A nanobody against an actinomycete monooxygenase

The target is a monooxygenase from Actinomycetes, possibly a single domain of it. The site is a mostly helical surface with adjoining loops.

Target sequence: MYVRIVTFALADLSPEDYTAHAEQIAGAFTAWPGLLSKVWLADPATNTYGGVYVFESRDAAQASRETAVFAGLLDSPHFTELSIREFDVLDGPTAVTGGALTGR

Starting nanobody: QVQLVESGGGLVQPGGSLRLSCAASGFTDGIYLMGWFRQDPGKEREFVAALLWGYDITAYADSVKGRFTISRDNAKNTLYLQMNNPKPEDTAVYYCARTSEDSTSIRPSAMAYWGQGTQVTVSS

Co-folded model of the target and the binder:
Amino acid sequence: MYVRIVTFALADLSPEDYTAHAEQIAGAFTAWPGLLSKVWLADPATNTYGGVYVFESRDAAQASRETAVFAGLLDSPHFTELSIREFDVLDGPTAVTGGALTGR
Amino acid sequence: QVQLVESGGGLVQPGGSLRLSCAASGFTDGIYLMGWFRQDPGKEREFVAALLWGYDITAYADSVKGRFTISRDNAKNTLYLQMNNPKPEDTAVYYCARTSEDSTSIRPSAMAYWGQGTQVTVSS
Repeated sequence: MYVRIVTFALADLSPEDYTAHAEQIAGAFTAWPGLLSKVWLADPATNTYGGVYVFESRDAAQASRETAVFAGLLDSPHFTELSIREFDVLDGPTAVTGGALTGR
Repeated sequence: QVQLVESGGGLVQPGGSLRLSCAASGFTDGIYLMGWFRQDPGKEREFVAALLWGYDITAYADSVKGRFTISRDNAKNTLYLQMNNPKPEDTAVYYCARTSEDSTSIRPSAMAYWGQGTQVTVSS
């Protein structure tokens, strides 16, 4: 398991238009080999949006960086303050709490 | 049975413009990417621009951002590359390419179908 956390602020795009865009493109992420899940994030109060990506492996996360979907994230004029952080999963404690992979 | 035919290459002046076309035929089910790649003699093919068919998602190499625009005409099943303000370093053979279904990769190795290429020459 490998996790990516992406956050950004919106520029020249309303939260409603972002949500509509997200709904339009969500299906494209089903073509990401090894993407187990993506949670789409919103915090209108701080103008912060993004996603939590769970990949089956570090290699799957690496391969996702060479896709049109990832390039679109980097290239969008509407996404500012872009932050991308990636993490290995601590399997033991994650299993105890039933982490995002198992739901709760 | 997917076939890709490029056209529109030729000689262009720096600061001018040129539009490349790629006529596509064959099956189009599933999620796939179509795009443009280019190659200098003796070098590997490099990504230029692509779009994800059926989605409003485009991608550009850093070297062409703000100058080149990719677009499509669904009625004609045609992909375009509008090359504005070309530079001598944009001189290359340009290839239209498409992934197999269920791929959004921009890597040359992920392309299942390639056109024959069209030469673009930007005078120095």

Numbering runs sequentially along each chain, without an antibody scheme. Every structure and binding effect here is computed rather than measured.

Initially, the binder's CDR2 rests on target Ile25, Gly27, Ala28, Ala68 and Val69, CDR3 follows target Glu66 through Val69, and CDR1 touches target Ala31 and Ala68. Each round makes substitutions in the binder's parent sequence, the best design so far.

What does p.Asp102Gly/p.Thr104Asp do in CDR3?

Prediction: The variant is expected to be a much stronger binder and becomes the parent sequence. Thr104 makes a backbone hydrogen bond with target Ala68. Asp104 instead pairs its backbone with target Ala31 and hydrogen-bonds to the backbone of target Ala68 and Val69. These begin a helix, where exposed amides suit a short carboxylate. Gly102, only brushing the target, may give the loop flexibility, but the two effects cannot be separated.

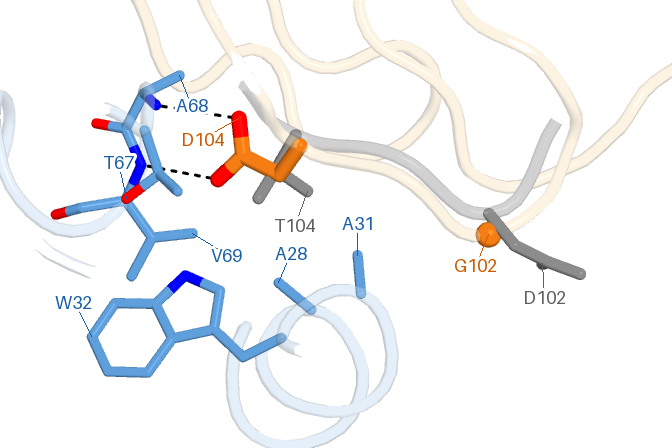
Substitutions p.Asp102Gly/p.Thr104Asp near target Ala31, Ala68 and Val69, with old side chains gray, new ones orange and target residues blue. Here and below, any dashes link polar atoms that lie close in one sampled model; some don't hold up in repeat predictions, and the text doesn't count them.

How does p.Ile31Asp/p.Tyr55Ser/p.Thr58Val/p.Gly102Leu fare?

Prediction: It underperforms badly in silico. In CDR2, Tyr55 covers target Ile25, Gly27 and Ala28, whereas little Ser55 reaches only target Gln24, probably leaving that nonpolar patch bare. Asp31 loses isoleucine's faint contacts, Val58 and Leu102 merely graze the target, and Asp104 loses its bond to target Ala31.

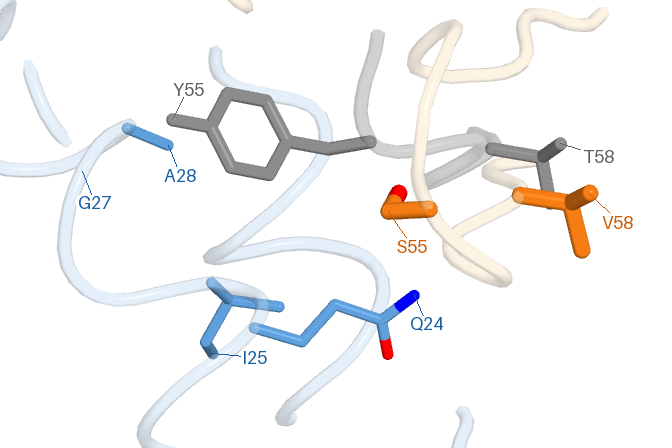
Substitutions p.Tyr55Ser/p.Thr58Val with target Gln24, Ile25, Gly27 and Ala28.

What comes of p.Gly54Arg/p.Tyr55Trp/p.Asp56Gly/p.Ile106Leu?

Prediction: This design outperforms the parent sequence in silico and replaces it. Trp55 covers the same patch as tyrosine, with its hydrogen bond moving from the backbone of target Ala28 to that of Gln24. A broad ring plausibly suits these small helix residues. Leu106 keeps isoleucine's contacts with target Glu66 and Thr67, while positions 54 and 56 stay off the target. No single substitution can be credited.

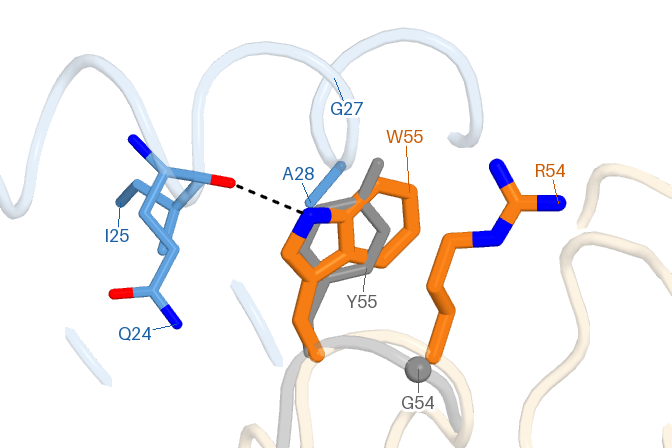
Substitutions p.Gly54Arg/p.Tyr55Trp with target Gln24, Ile25, Gly27 and Ala28.

What about p.Leu33Val/p.Ala59Ser/p.Gly102Phe/p.Leu106Val?

Prediction: A much weaker binder is expected. Val33 loses a light touch on target Ala68, polar Ser59 only skims that residue where alanine sits snugly, and shorter Val106 no longer reaches target Thr67. Phe102 adds bulk without real packing. Thinner nonpolar contact is a plausible cause.

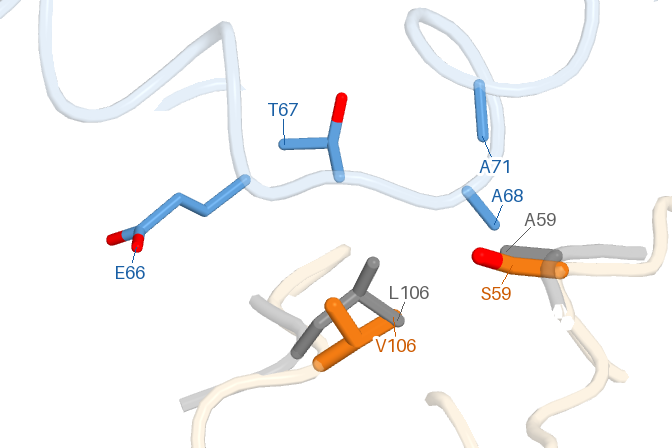
Substitutions p.Ala59Ser/p.Leu106Val with target Glu66, Thr67, Ala68 and Ala71.

Where does p.Leu33Ile/p.Gly102Arg/p.Asp104Glu/p.Leu106Val lead?

Prediction: It falls far below the parent sequence in silico, with no reliable binding arrangement to inspect. Glutamate keeps the charge of Asp104 but may be too long for the backbone of target Ala68 and Val69. The other substitutions could also contribute.

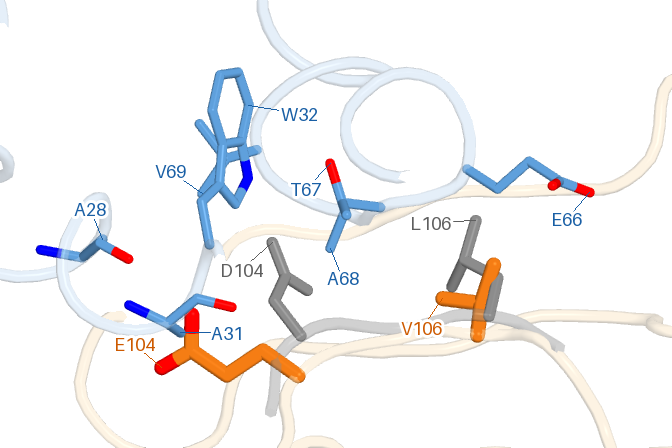
Substitutions p.Asp104Glu/p.Leu106Val laid onto the parent's pose, near target Glu66, Thr67, Ala68 and Val69.

What happens with p.Leu52Ile/p.Trp55Tyr in CDR2?

Prediction: The result is expected to be a far weaker binder. Leu52 rests on target Ala28, but Ile52 meets target Ala68 instead, and binder Ile57 and Asp104 stop packing there. Tyr55 keeps the ring contacts without the bond to target Gln24. Isoleucine branches closer to the backbone, which may unsettle its neighbors.

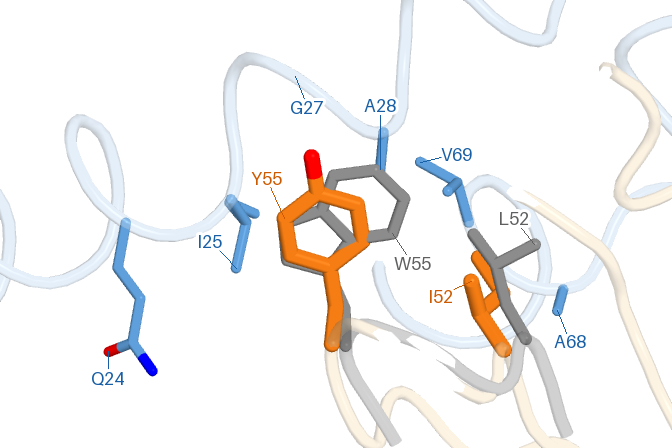
Substitutions p.Leu52Ile/p.Trp55Tyr with target Gln24, Ile25, Ala28 and Ala68.

How does the binder respond to p.Trp53Val/p.Glu101Asp?

Prediction: It underperforms by a wide margin in silico. Neither position holds a steady target contact before or after, and Asp104 even gains bonds to target Trp32 and Ala68. The contacts do not explain the loss; altered loop support is one possibility.

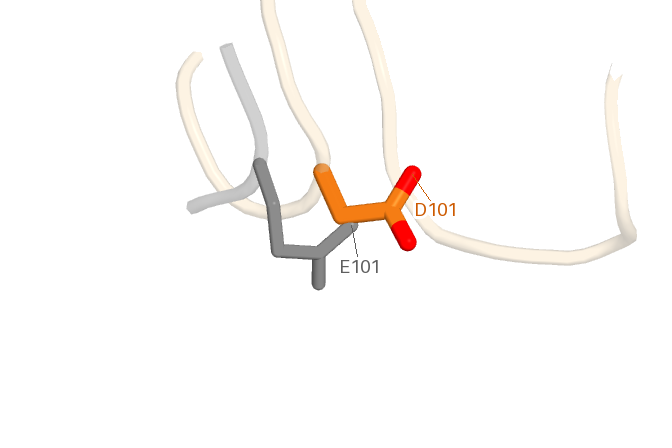
Substitution p.Glu101Asp, with no target residue close enough to draw.

What is the effect of p.Thr99Gly/p.Ser100Arg?

Prediction: This variant is expected to bind much more weakly. Both CDR3 positions remain off the target, yet binder Ala59 and Asp104 lose their packing on target Ala68. Glycine may loosen the base of the loop, an indirect effect.

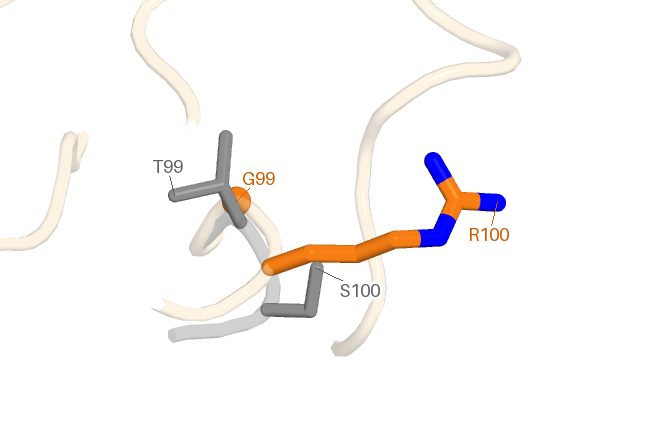
Substitutions p.Thr99Gly/p.Ser100Arg, with the old binder laid onto the new pose and no target residue close enough to draw.

And p.Trp55Tyr/p.Ser100Arg together?

Prediction: The design performs about equally in silico, and the parent sequence stays. Tyr55 covers the same patch as tryptophan, bonding to the backbone of target Ala28 instead of Gln24, and Arg100 makes no steady contact. Both seem tolerated, casting suspicion on Ile52 and Gly99 in the earlier pairs.

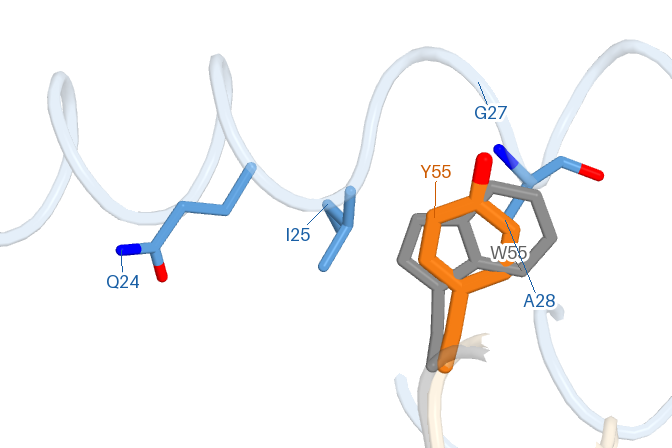
Substitution p.Trp55Tyr with target Gln24, Ile25, Gly27 and Ala28.

What does p.Trp55Tyr/p.Ile57Met bring?

Prediction: It is expected to be a weaker binder. Tyr55 behaves as in the previous round. Met57 keeps isoleucine's contacts with target Ile25, Ala68 and Val69 and adds Ala28, so lost contact is not the explanation. Flexible methionine may fit between the helices less firmly.

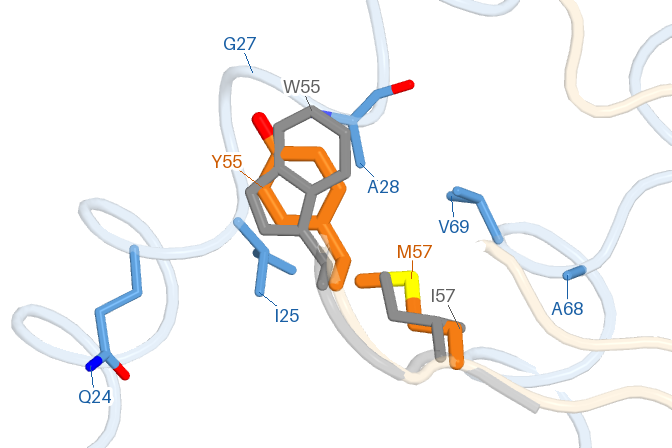
Substitutions p.Trp55Tyr/p.Ile57Met with target Ile25, Ala28, Ala68 and Val69.

How does p.Ile31Val/p.Leu52Ile/p.Asp104Glu/p.Arg107Lys compare?

Prediction: It underperforms severely in silico, and its placement is uncertain. Though chemically conservative, the substitutions reshape Leu52 at target Ala28, Asp104 at the helix start, and Arg107, which forms a salt bridge with target Glu66. Shape may matter as much as charge.

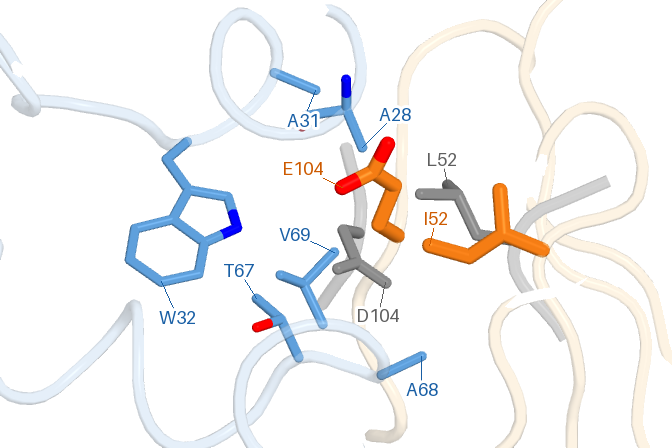
Substitutions p.Leu52Ile/p.Asp104Glu with target Ala28, Ala31, Ala68 and Val69.

What follows from p.Leu52Ile/p.Ile57Met?

Prediction: A far weaker binder is expected, with no dependable model of the complex. In the parent sequence, Leu52 and Ile57 together cover target Ile25, Ala28, Ala68 and Val69. Reshaping both may spoil this nonpolar fit.

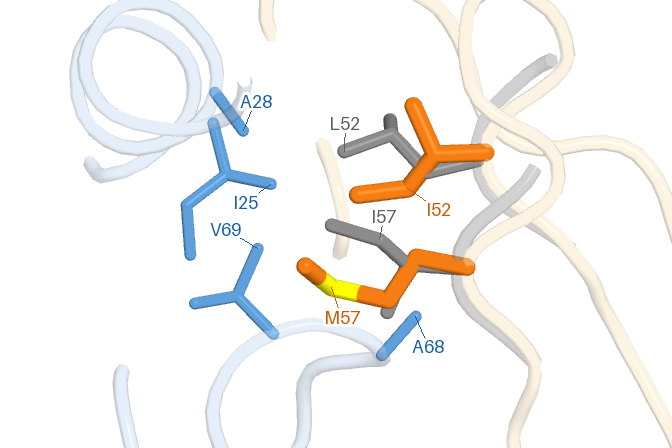
Substitutions p.Leu52Ile/p.Ile57Met laid onto the parent's pose, with target Ile25, Ala28, Ala68 and Val69.

What of p.Leu52Phe/p.Ile57Leu/p.Ser105His/p.Leu106Tyr?

Prediction: The variant greatly underperforms in silico and cannot be placed with confidence. Rings replace Leu52 at target Ala28, and Ser105 and Leu106 along target Glu66 and Thr67, while position 57 changes its branching. Crowding is possible, though no culprit is isolated.

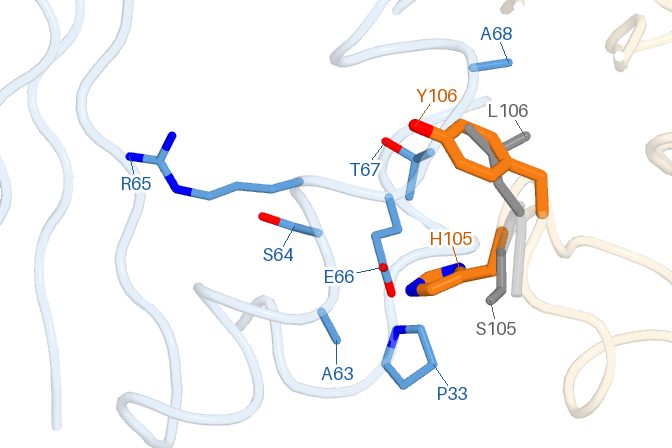
Substitutions p.Ser105His/p.Leu106Tyr near target Glu66, Thr67 and Ala68.

How does p.Leu52Ile/p.Ser103Trp/p.Asp104Asn/p.Arg107Gln turn out?

Prediction: It is expected to be a much weaker binder, without a trustworthy pose. Asn104 removes the charge facing the target's helix start, and Gln107 cannot form a salt bridge with target Glu66. Trp103 adds bulk where serine brushes target Ala31, and Ile52 recurs. Any of these could contribute.

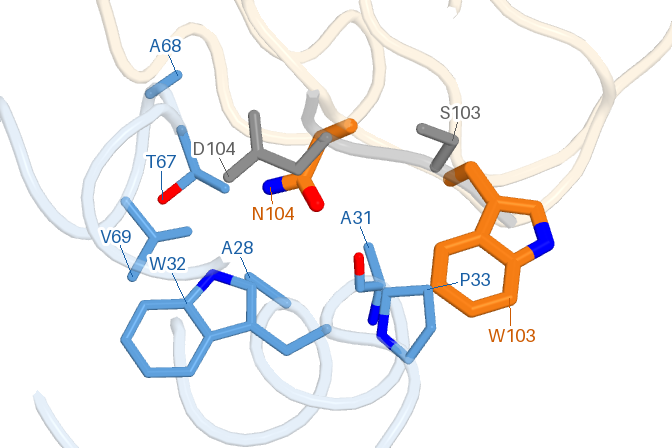
Substitutions p.Ser103Trp/p.Asp104Asn laid onto the parent's pose, near target Ala31, Trp32, Ala68 and Val69.

What does p.Trp55Leu/p.Gly102Leu do?

Prediction: It trails the parent sequence heavily in silico. Leu55 touches target Gln24 and Ile25 but gives up the ring's hydrogen bond and its cover of target Gly27 and Ala28. Leu102 only grazes that helix, and binder Ile57, Ala59 and Asp104 lose packing on the other. Like serine, leucine seems a poor stand-in for a ring, although both appear alongside Leu102.

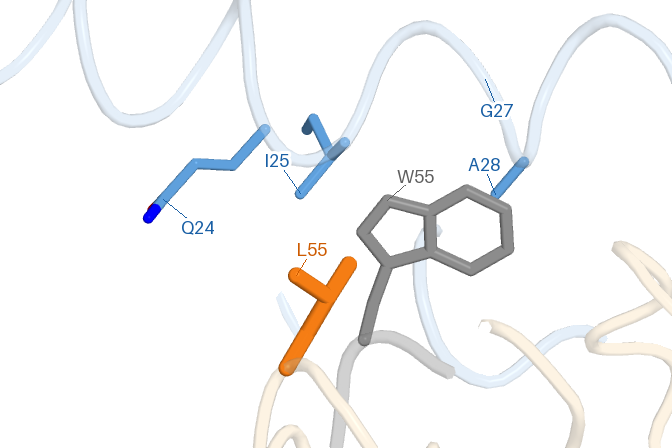
Substitution p.Trp55Leu with target Gln24, Ile25, Gly27 and Ala28.

What results from p.Leu52Gly/p.Asp104Asn?

Prediction: A much weaker binder is expected, and no convincing complex emerges. Gly52 has no side chain to lay on target Ala28, and neutral Asn104 may hold the backbone of target Ala68 and Val69 less well than aspartate. Their shares remain unresolved.

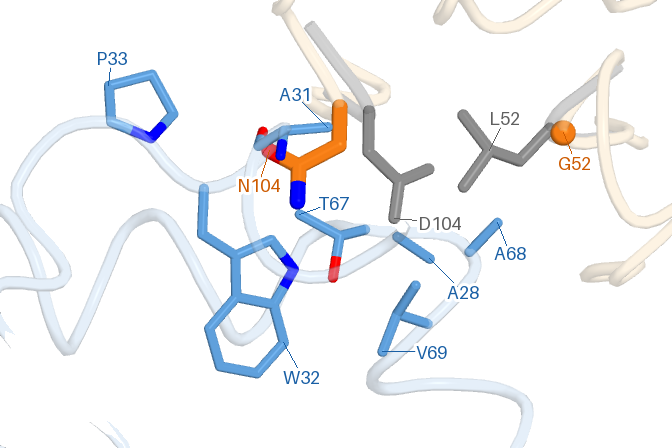
Substitutions p.Leu52Gly/p.Asp104Asn laid onto the parent's pose, with target Ala28, Ala31, Ala68 and Val69.

The best design overall comes from round 3 and carries p.Gly54Arg/p.Tyr55Trp/p.Asp56Gly/p.Asp102Gly/p.Thr104Asp/p.Ile106Leu. It is expected to be a much stronger binder than the start, with moderate confidence in the modelled interface.

Final sequence: QVQLVESGGGLVQPGGSLRLSCAASGFTDGIYLMGWFRQDPGKEREFVAALLWRWGITAYADSVKGRFTISRDNAKNTLYLQMNNPKPEDTAVYYCARTSEGSDSLRPSAMAYWGQGTQVTVSS

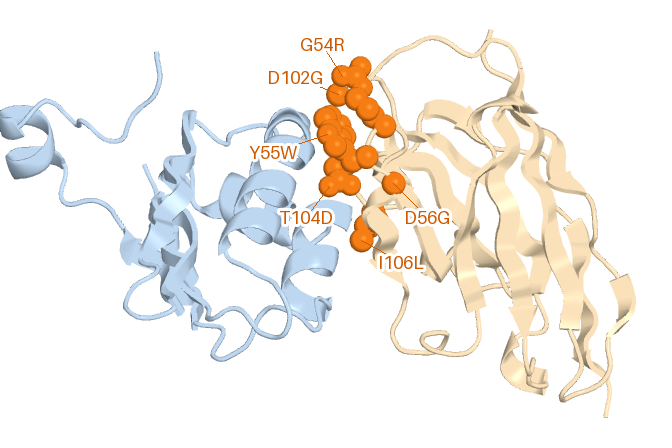
The whole final complex, with the target pale blue, the binder pale orange and side chains that differ from the start as orange spheres.

For this target, the predictions favor a fitted nonpolar CDR2: Leu52 on target Ala28, tryptophan or tyrosine at 55 across target Ile25, Gly27 and Ala28, Ile57 between the helices, and small Ala59 on target Ala68. In CDR3 they favor Gly102, a short acidic Asp104 at the backbone of target Ala68 and Val69, and Leu106 along target Glu66 and Thr67. Binder Arg107 and framework Lys65 supply positive partners for target Glu66 and Asp75, respectively.

The predictions argue against replacing Leu52 or Asp104 even with close relatives, losing the ring at 55, putting methionine at 57, or adding bulk at 102. Positions off the interface, such as binder Trp53 and Thr99, also deserve caution. Because substitutions always come in groups, each preference is an inference.